# Mutating an antibody Fv against a Vibrio NIPSNAP domain-containing protein

The target was a NIPSNAP domain-containing protein from Vibrio, possibly a single domain: MEVIMLYRIDPEKDLMFAREFLDKPLGSPSPGLSRVLNRMRYDPTGHQLFILTKVPFKEFVLVEMPPEREKPLVYMEEFQFSSIEEAEVELFKMRWKALTGKDLEAQLSE

Starting Fv, numbered sequentially along each chain: VH: QVQLVQSGAEVKKPGASVKVSCKASGYTFTNYDISWVRQAPGQGIEWMGWISNIFGTTNYAQKVQGRVTMTTDRSTSTAYMDLRSLRSDDTAVYYCARVGPDIDGQYLYKTLDSVWGQGTTVTVSS VL: DVVMTQSPLSLPVTLGQPASISCRSSQSVEMFNGVTMLNWFQQRPGQSPRRLIYKVSNRDSGVPDRFSGSGSGTDFTLKISRVEAEDVGFYYCMQDYQLPLTFGGGTKVEIK

Co-folded model of the target and the binder:
Amino acid sequence: MEVIMLYRIDPEKDLMFAREFLDKPLGSPSPGLSRVLNRMRYDPTGHQLFILTKVPFKEFVLVEMPPEREKPLVYMEEFQFSSIEEAEVELFKMRWKALTGKDLEAQLSE
Amino acid sequence: QVQLVQSGAEVKKPGASVKVSCKASGYTFTNYDISWVRQAPGQGIEWMGWISNIFGTTNYAQKVQGRVTMTTDRSTSTAYMDLRSLRSDDTAVYYCARVGPDIDGQYLYKTLDSVWGQGTTVTVSS
Amino acid sequence: DVVMTQSPLSLPVTLGQPASISCRSSQSVEMFNGVTMLNWFQQRPGQSPRRLIYKVSNRDSGVPDRFSGSGSGTDFTLKISRVEAEDVGFYYCMQDYQLPLTFGGGTKVEIK
């Protein structure tokens, strides 16, 4: 049986990588930021969260895909954005709080 | 058994309307959108419009804007295209096509996929 | 609107020989993250179109490996490595980067 050790985001030591992400959300991440992002994007239940780029509109919405292929997508309509950068930043902040318990904006304003 | 089955051929006079149906089966209807295209005899493919199944919004090609209405009925998994004020240059084969999600990294894109209806010939002649 | 220009319009080929179809877009169809929304469709005589290639080079399910797509920027190519009799028909490039969706004018492939 293989045991997968999940990286634990350290809200103090990893804050530099949060700054990196907020500066260039669509940039090529450093190894440290990559580790943070990979942890944030992992869900052990098998649910996957995506940013949907609406066609024909340039609007972005969060969508949860269940692991069961036949089940409906869950469109999170309260999480809609007018730019991809905005969507990425808000998703990062939500995951930061969920995984560390810290409010990222409050940390960055200190 | 994923398929789209369209209503039968129609012969219409100029000024009339036509309503083409497109029944979906074998997949979760609300996870996909429907796009309509047409192909005049001996011509290429012309996009007519797109209906977002989950959001209910429509976008129509400029050439048919004001004359076309696209709807879906989730209870029957059926899409409809109603084209009004028909002209002879509306003579074509009309197709419905599925617009599916595609995954690339953390993004979902809506893209025209391989599931198309069999086509509905609409002939407009006096 | 994104104009899609195909060449040639007619492509007579010898059975078993390669075929190459060119498509040019009037502007980039590349998303912010580098994904290029350029697709190829095949329409056999009397049939509905079917997708062969999506995102420039990805073969759709059930598409033989003799079909391949390539390109970058605004220039794209569909290749058939060895044309078979069943490959007769029309081929269209299409972009779904933005509305309106637009198709190339088509290329008729036929055996000479």
């Amino acid at each position: 049986m293989e045991v997968i050790m999940l990286y634990r985001i350290d809200p103090e030591k990893d804050l530099m990588f949060a700054r990196e992400f907020l500066d260039k959300p669509l940039g090529s991440p450093s190894p440290g930021l990559s580790r943070v992002l990979n942890r944030m994007r992992y869900d052990p239940t098998g649910h996957q969260l995506f940013i949907l780029t609406k066609v024909p509109f340039k609007e972005f919405v969060l969508v949860e895909m269940p692991p069961e292929r036949e089940k409906p997508l869950v469109y999170m309509e309260e999480f809609q954005f007018s730019s991809i950068e905005e969507a990425e930043v808000e998703l990062f902040k939500m995951r930061w709080k969920a995984l560390t318990g810290k409010d990222l904006e409050a940390q960055l304003s200190e | 058994q994923v398929q789209l089955v369209q209503s039968g051929a129609e012969v219409k006079k100029p000024g009339a309307s036509v309503k083409v149906s497109c029944k979906a089966s074998g997949y979760t209807f609300t996870n996909y959108d429907i796009s309509w295209v047409r192909q005049a005899p001996g011509q290429g493919i012309e996009w007519m419009g797109w209906i977002s199944n989950i959001f209910g919004t429509t976008n129509y090609a400029q050439k048919v804007q004001g004359r076309v209405t696209m709807t879906t009925d989730r209870s029957t998994s059926t899409a409809y295209m109603d084209l009004r004020s028909l002209r002879s240059d509306d003579t074509a084969v009309y197709y419905c096509a599925r617009v599916g999600p595609d995954i690339d990294g953390q993004y979902l894109y809506k893209t025209l996929d391989s599931v198309w209806g069999q086509g509905t010939t609409v002939t407009v002649s006096s | 609107d994104v104009v899609m220009t195909q060449s040639p319009l007619s492509l007579p080929v010898t059975l078993g020989q390669p075929a190459s179809i060119s498509c040019r877009s009037s502007q980039s169809v590349e998303m912010f993250n580098g994904v290029t929304m350029l697709n190829w469709f095949q329409q056999r005589p009397g049939q509905s179109p079917r997708r062969l290639i999506y995102k420039v080079s990805n073969r759709d399910s059930g598409v033989p490996d003799r079909f391949s797509g390539s390109g970058s920027g605004t220039d794209f190519t569909l290749k058939i490595s060895r044309v078979e009799a069943e490959d007769v028909g029309f081929y269209y490039c299409m972009q779904d980067y933005q509305l309106p969706l637009t198709f190339g004018g088509g290329t008729k492939v036929e055996i000479k």

All structures and binding outcomes were computed, not measured.

1. The first mutant put proline in place of heavy-chain Asn31 and phenylalanine in place of heavy-chain Tyr107. Asn31 had touched target Pro72 and Leu73, hydrogen-bonding to the latter's backbone; Tyr107 had touched target Ile51 and Ile84 and hydrogen-bonded to Glu88. This was a far poorer predicted binder than the starting design, which remained the incumbent. No reliable pose emerged. Both mutations removed hydrogen-bond donors, and proline may also have distorted its loop.

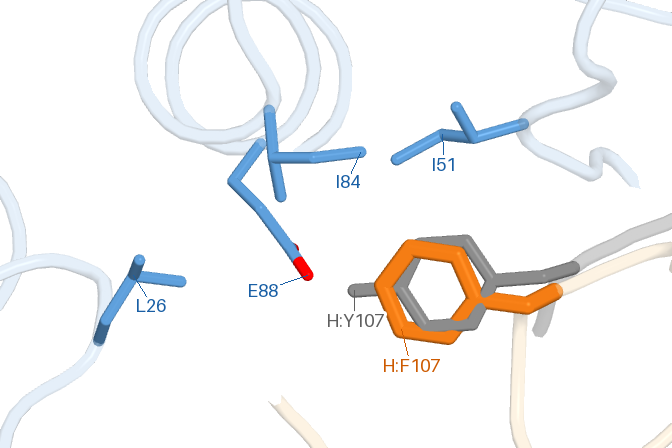
Phenylalanine (new, orange) in place of heavy-chain Tyr107 (old, gray), with target Ile51, Ile84 and Glu88 (blue). Each close-up shows one of several predicted models, with close polar atoms joined by dashes; some don't hold up in repeat predictions, and the text doesn't count them.

2. Glutamine went in place of heavy-chain Asn31, beside target Pro72 and Leu73, and leucine in place of heavy-chain Ile54, which lay against target Tyr75. The result was a much poorer predicted binder, with no dependable placement. Both mutations preserved chemical character, suggesting a problem of length or shape.

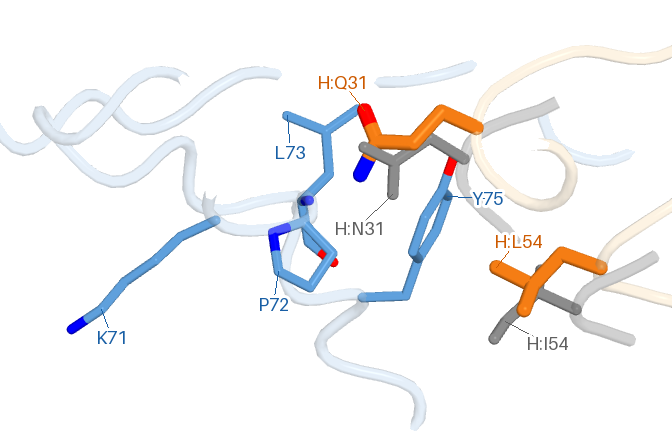
Glutamine and leucine in place of heavy-chain Asn31 and Ile54, with target Pro72, Leu73 and Tyr75.

3. Asparagine in place of heavy-chain Asp33 and tyrosine in place of heavy-chain Trp50 changed two residues without consistent target contacts. The mutant was a far poorer predicted binder, and its pose was uncertain. Direct contacts did not explain this; either residue might have supported the binding loops.

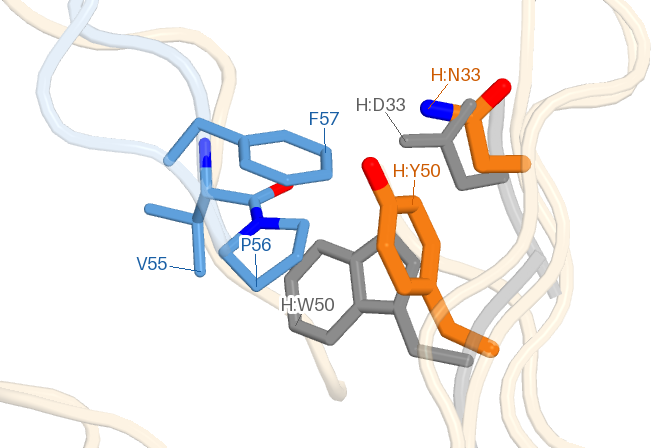
Asparagine and tyrosine in place of heavy-chain Asp33 and Trp50, overlaid on the earlier pose, with target Val55, Pro56 and Phe57.

4. This mutant carried proline in place of heavy-chain Gln106 and valine in place of heavy-chain Leu108. Both original backbones had hydrogen-bonded to that of target Ile51. Gln106 also bonded to target Arg41, while Leu108 bonded to target Thr53's backbone and touched Phe50 and Leu52. Predicted binding was far poorer, without a credible complex. Proline lacks an amide hydrogen and could have broken this strand-like pairing, while valine shortened a hydrophobic side chain.

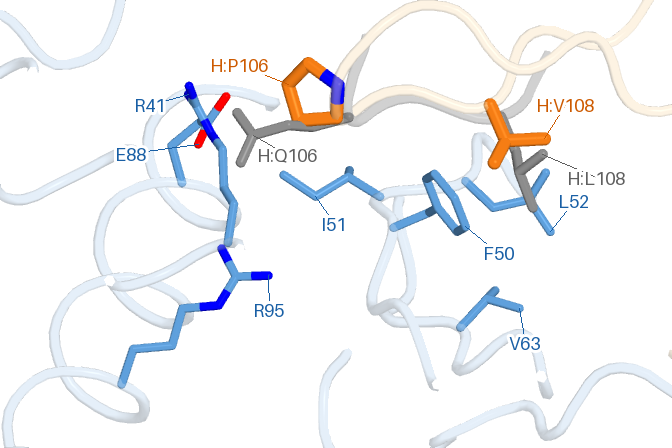
Proline and valine in place of heavy-chain Gln106 and Leu108, with target Arg41, Phe50, Ile51 and Leu52.

5. Proline in place of heavy-chain Asn31, the neighbour of target Pro72 and Leu73, now accompanied threonine in place of light-chain Leu99, which had no regular contact. A far poorer predicted binder resulted, again without a settled pose. Suspicion fell on the proline shared with mutant 1, although it was never tested alone.

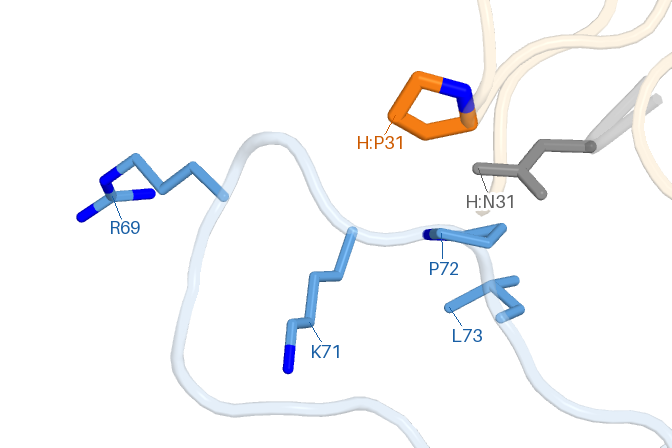
Proline in place of heavy-chain Asn31, with target Pro72 and Leu73.

6. Aspartate went in place of heavy-chain Asn59, which lacked a stable contact, and phenylalanine in place of heavy-chain Tyr107, which met target Ile51, Ile84 and Glu88. Predicted binding was essentially unchanged, so the incumbent stayed. Phenylalanine kept both isoleucine contacts but lost the hydrogen bond; light-chain Met31 gained target Phe57, and light-chain Phe32 lost target Thr53. The hydroxyl therefore seemed dispensable, further implicating proline in mutant 1.

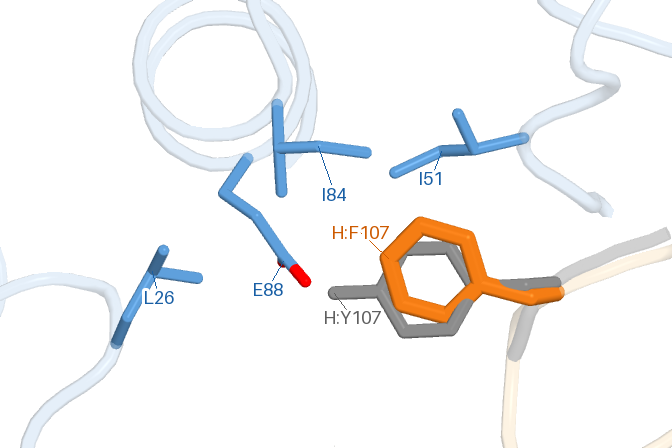
Phenylalanine in place of heavy-chain Tyr107, with target Ile51, Ile84 and Glu88.

7. Next came aspartate in place of heavy-chain Gly56, which had no lasting contact, and valine in place of heavy-chain Ile103, which touched target Phe50 and Met65. This was a better predicted binder and became the incumbent. Valine retained only Phe50, and aspartate found no consistent partner. The contacts did not explain the gain, and neither mutation could be credited alone.

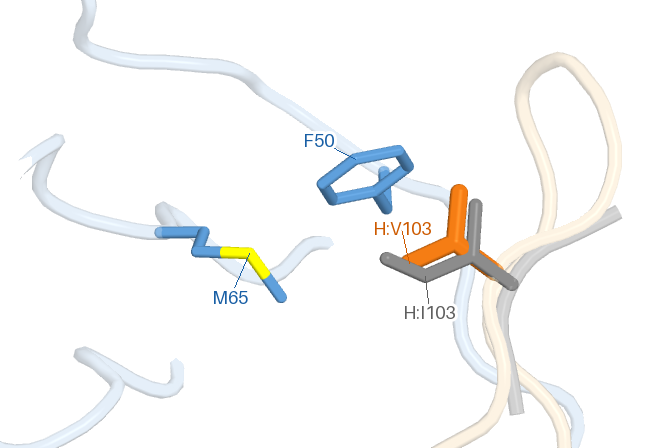
Valine in place of heavy-chain Ile103, with target Phe50 and Met65.

8. Leucine in place of heavy-chain Ile54, beside target Tyr75, was paired with glutamate in place of light-chain Gln98, which had no regular partner. The mutant was a comparable predicted binder and was not kept. Leucine preserved the Tyr75 contact, and glutamate grazed target Pro56. Either aliphatic shape apparently served, pointing toward glutamine as the problem in mutant 2.

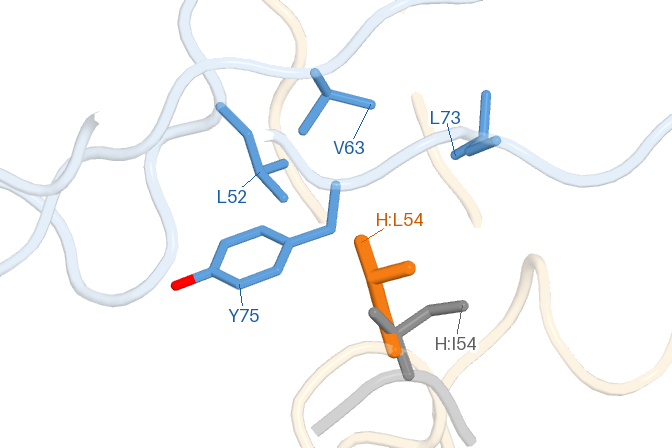
Leucine in place of heavy-chain Ile54, with target Leu73 and Tyr75.

9. Isoleucine went in place of heavy-chain Lys110, which touched target Leu52, and methionine in place of light-chain Phe32, which sat against target Thr53, Phe57, Phe60 and Ile84. Together they made a much poorer predicted binder that could not be placed reliably. Flexible methionine may have substituted badly for a ring in that largely hydrophobic patch, though isoleucine could also have contributed.

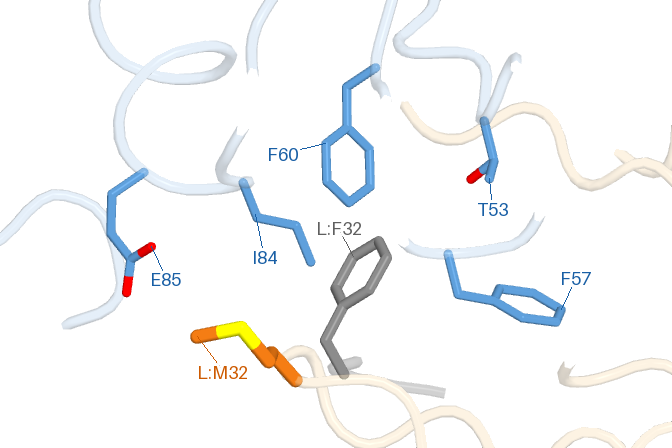
Methionine in place of light-chain Phe32, with target Thr53, Phe57, Phe60 and Ile84.

10. This mutant had isoleucine in place of heavy-chain Pro101, which grazed target Leu73, and phenylalanine in place of heavy-chain Lys110, beside target Leu52. As a better predicted binder, it became the incumbent. Isoleucine rested more fully against Leu73 and phenylalanine against Leu52, plausibly improving hydrophobic coverage. Heavy-chain Thr28 lost its hydrogen bond to target Glu70, and heavy-chain Asn31 lost both bonding and packing with target Leu73, so those interactions appeared inessential here.

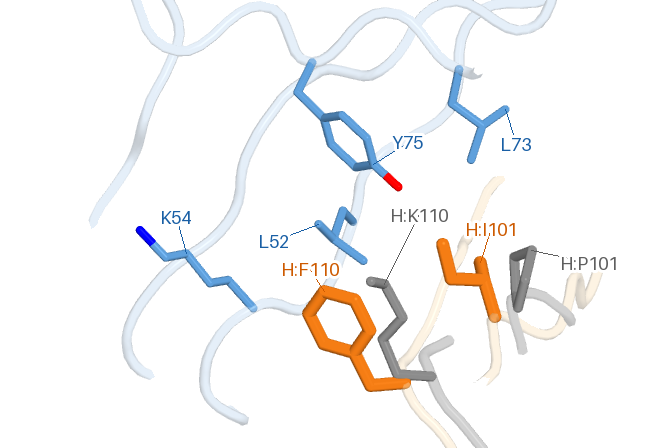
Isoleucine and phenylalanine in place of heavy-chain Pro101 and Lys110, with target Leu52 and Leu73.

11. Glycine went in place of heavy-chain Thr30, which had no persistent contact, and tyrosine in place of heavy-chain Phe110, on target Leu52. Predicted binding was poorer than the incumbent's. Tyrosine kept Leu52 and added target Lys54, while light-chain Tyr97 lost target Pro56. The hydroxyl may have suited this surface less well, or glycine may have loosened its loop.

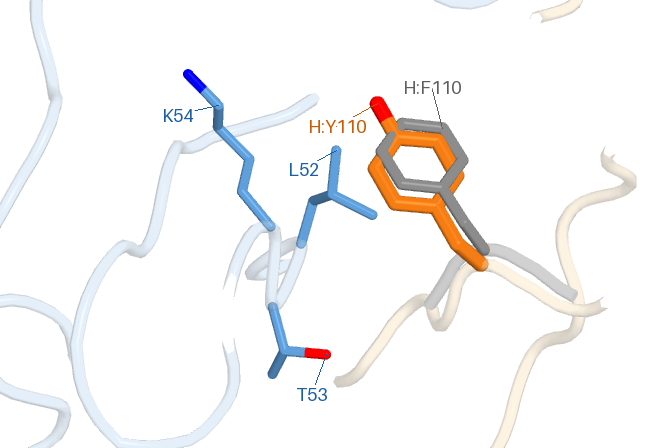
Tyrosine in place of heavy-chain Phe110, with target Leu52 and Lys54.

12. Tryptophan in place of heavy-chain Tyr107 came with valine in place of heavy-chain Tyr109. The former tyrosine had met target Ile51, Ile84 and Glu88, the latter target Thr53. This was a far poorer predicted binder, lacking a trustworthy pose. Enlarging one ring or removing the other could have disturbed the loop's fit along the target strand.

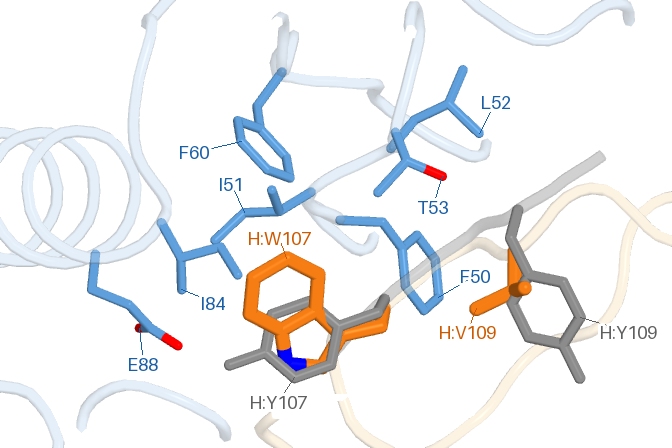
Tryptophan and valine in place of heavy-chain Tyr107 and Tyr109, with target Ile51, Thr53 and Ile84.

13. Arginine went in place of heavy-chain Phe110, on target Leu52, and phenylalanine in place of light-chain Tyr97, on target Pro56 and Phe57. The pair gave a poorer predicted binder. Arginine exchanged Leu52 packing for hydrogen bonds to the backbone of target Thr53 and Lys54, and phenylalanine kept only Phe57. Contacts elsewhere were both gained and lost. The polar bonds perhaps failed to repay the lost hydrophobic packing.

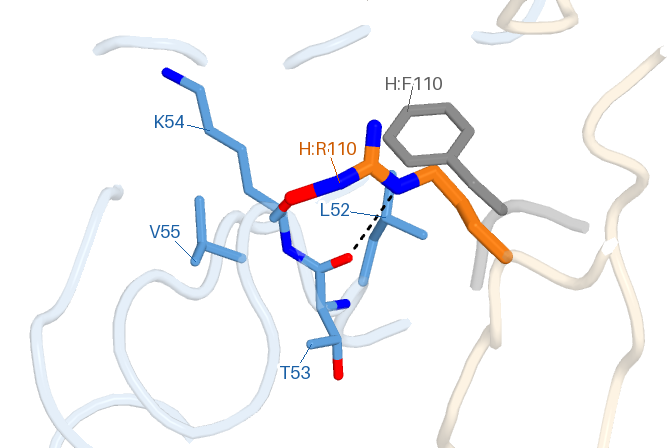
Arginine in place of heavy-chain Phe110, with target Leu52, Thr53 and Lys54.

14. Tryptophan in place of heavy-chain Phe55 accompanied arginine in place of heavy-chain Tyr107. Phe55 had touched target Leu52, Lys54, Tyr75 and Glu77; Tyr107 had met target Ile51, Ile84 and Glu88. Predicted binding was much poorer, and no convincing complex formed. Tryptophan may have crowded its site, or arginine, despite the nearby glutamate, may have been ill suited to the two isoleucines.

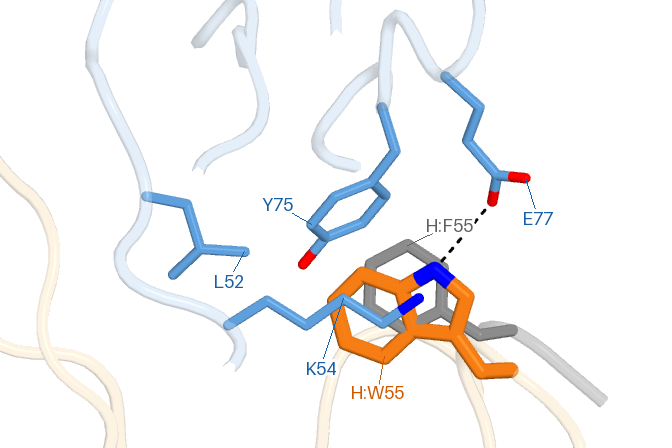
Tryptophan in place of heavy-chain Phe55, with target Leu52, Lys54, Tyr75 and Glu77.

15. This mutant combined tryptophan in place of heavy-chain Tyr107, which met target Ile51, Ile84 and Glu88, with methionine in place of light-chain Phe32, which touched target Phe57, Phe60 and Ile84. It was a far poorer predicted binder. Tryptophan kept both isoleucines and reached Phe60, which methionine lost. The Glu88 hydrogen bond passed to heavy-chain Gln106, which stopped packing against target Arg41, and heavy-chain Ile101 left target Leu73. Extra bulk may have shifted the loop, but each mutation had appeared in an earlier large loss, so either could have been responsible.

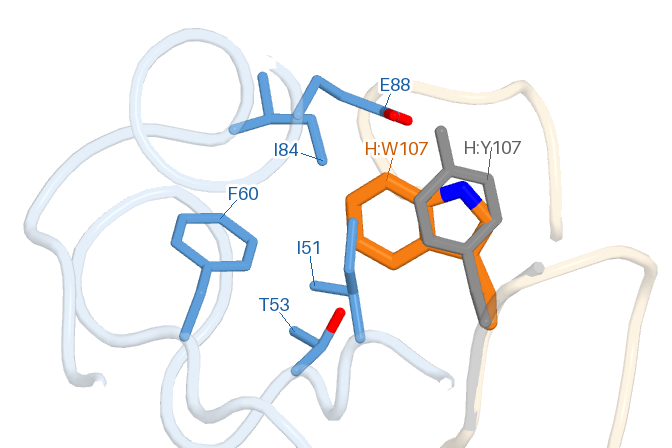
Tryptophan in place of heavy-chain Tyr107, with target Ile51, Phe60, Ile84 and Glu88.

16. Glutamate in place of light-chain Asp96 and tyrosine in place of light-chain Leu101 altered two residues without regular target contacts. The mutant was a better predicted binder and replaced the incumbent. Glutamate still had no consistent partner, and tyrosine only brushed target Pro56. Heavy-chain Phe55 and Tyr107 gained packing with target Val61 and Glu88, respectively. Light-chain Phe32 exchanged target Phe57 for Leu26, and light-chain Met31 lost target Thr53 and Pro56. The benefit may thus have come indirectly, through repositioned loops.

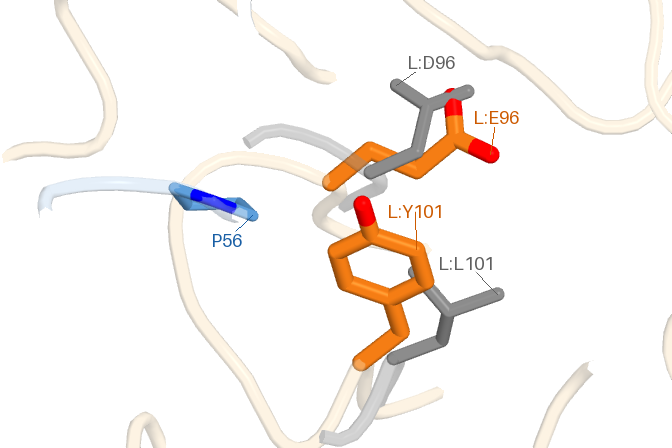
Glutamate and tyrosine in place of light-chain Asp96 and Leu101, with target Pro56 and the old binder overlaid on the new pose.

Mutant 16, carrying the mutations of mutants 7 and 10 alongside its own, was best overall and a far better predicted binder than the start: VH: QVQLVQSGAEVKKPGASVKVSCKASGYTFTNYDISWVRQAPGQGIEWMGWISNIFDTTNYAQKVQGRVTMTTDRSTSTAYMDLRSLRSDDTAVYYCARVGIDVDGQYLYFTLDSVWGQGTTVTVSS VL: DVVMTQSPLSLPVTLGQPASISCRSSQSVEMFNGVTMLNWFQQRPGQSPRRLIYKVSNRDSGVPDRFSGSGSGTDFTLKISRVEAEDVGFYYCMQEYQLPYTFGGGTKVEIK

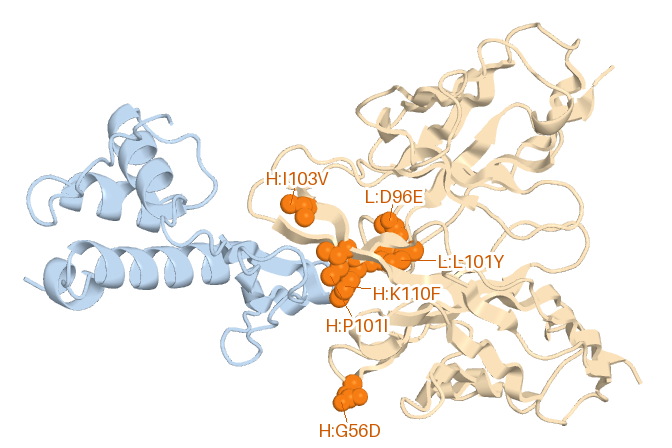
The final complex, with the target pale blue, the binder pale orange and mutated side chains as orange spheres.

The predictions favored a heavy-chain loop whose Gln106 and Leu108 paired with the target backbone at Ile51 and Thr53, surrounded by hydrophobic side chains. Heavy-chain Val103 and Leu108 covered target Phe50, and heavy-chain Phe110 covered target Leu52. Heavy-chain position 107 suited tyrosine or phenylalanine against target Ile51 and Ile84. Heavy-chain Phe55 and aliphatic residues at 54 and 101 met target Tyr75. Light-chain Phe32 supplied a ring against target Leu26 and Ile84, while light-chain Tyr97, Gln98 and Leu99 lined target Pro56 and Phe57.

Because mutations came in pairs, individual blame remained tentative. In the heavy chain, the predictions discouraged proline or glutamine at 31, proline at 106, tryptophan at 55 or 107, arginine at 107, valine at 108 or 109, and tyrosine or arginine at 110. They also discouraged methionine at light-chain 32 and changing heavy-chain Asp33 and Trp50 together, even though that pair had no consistent contact with the target.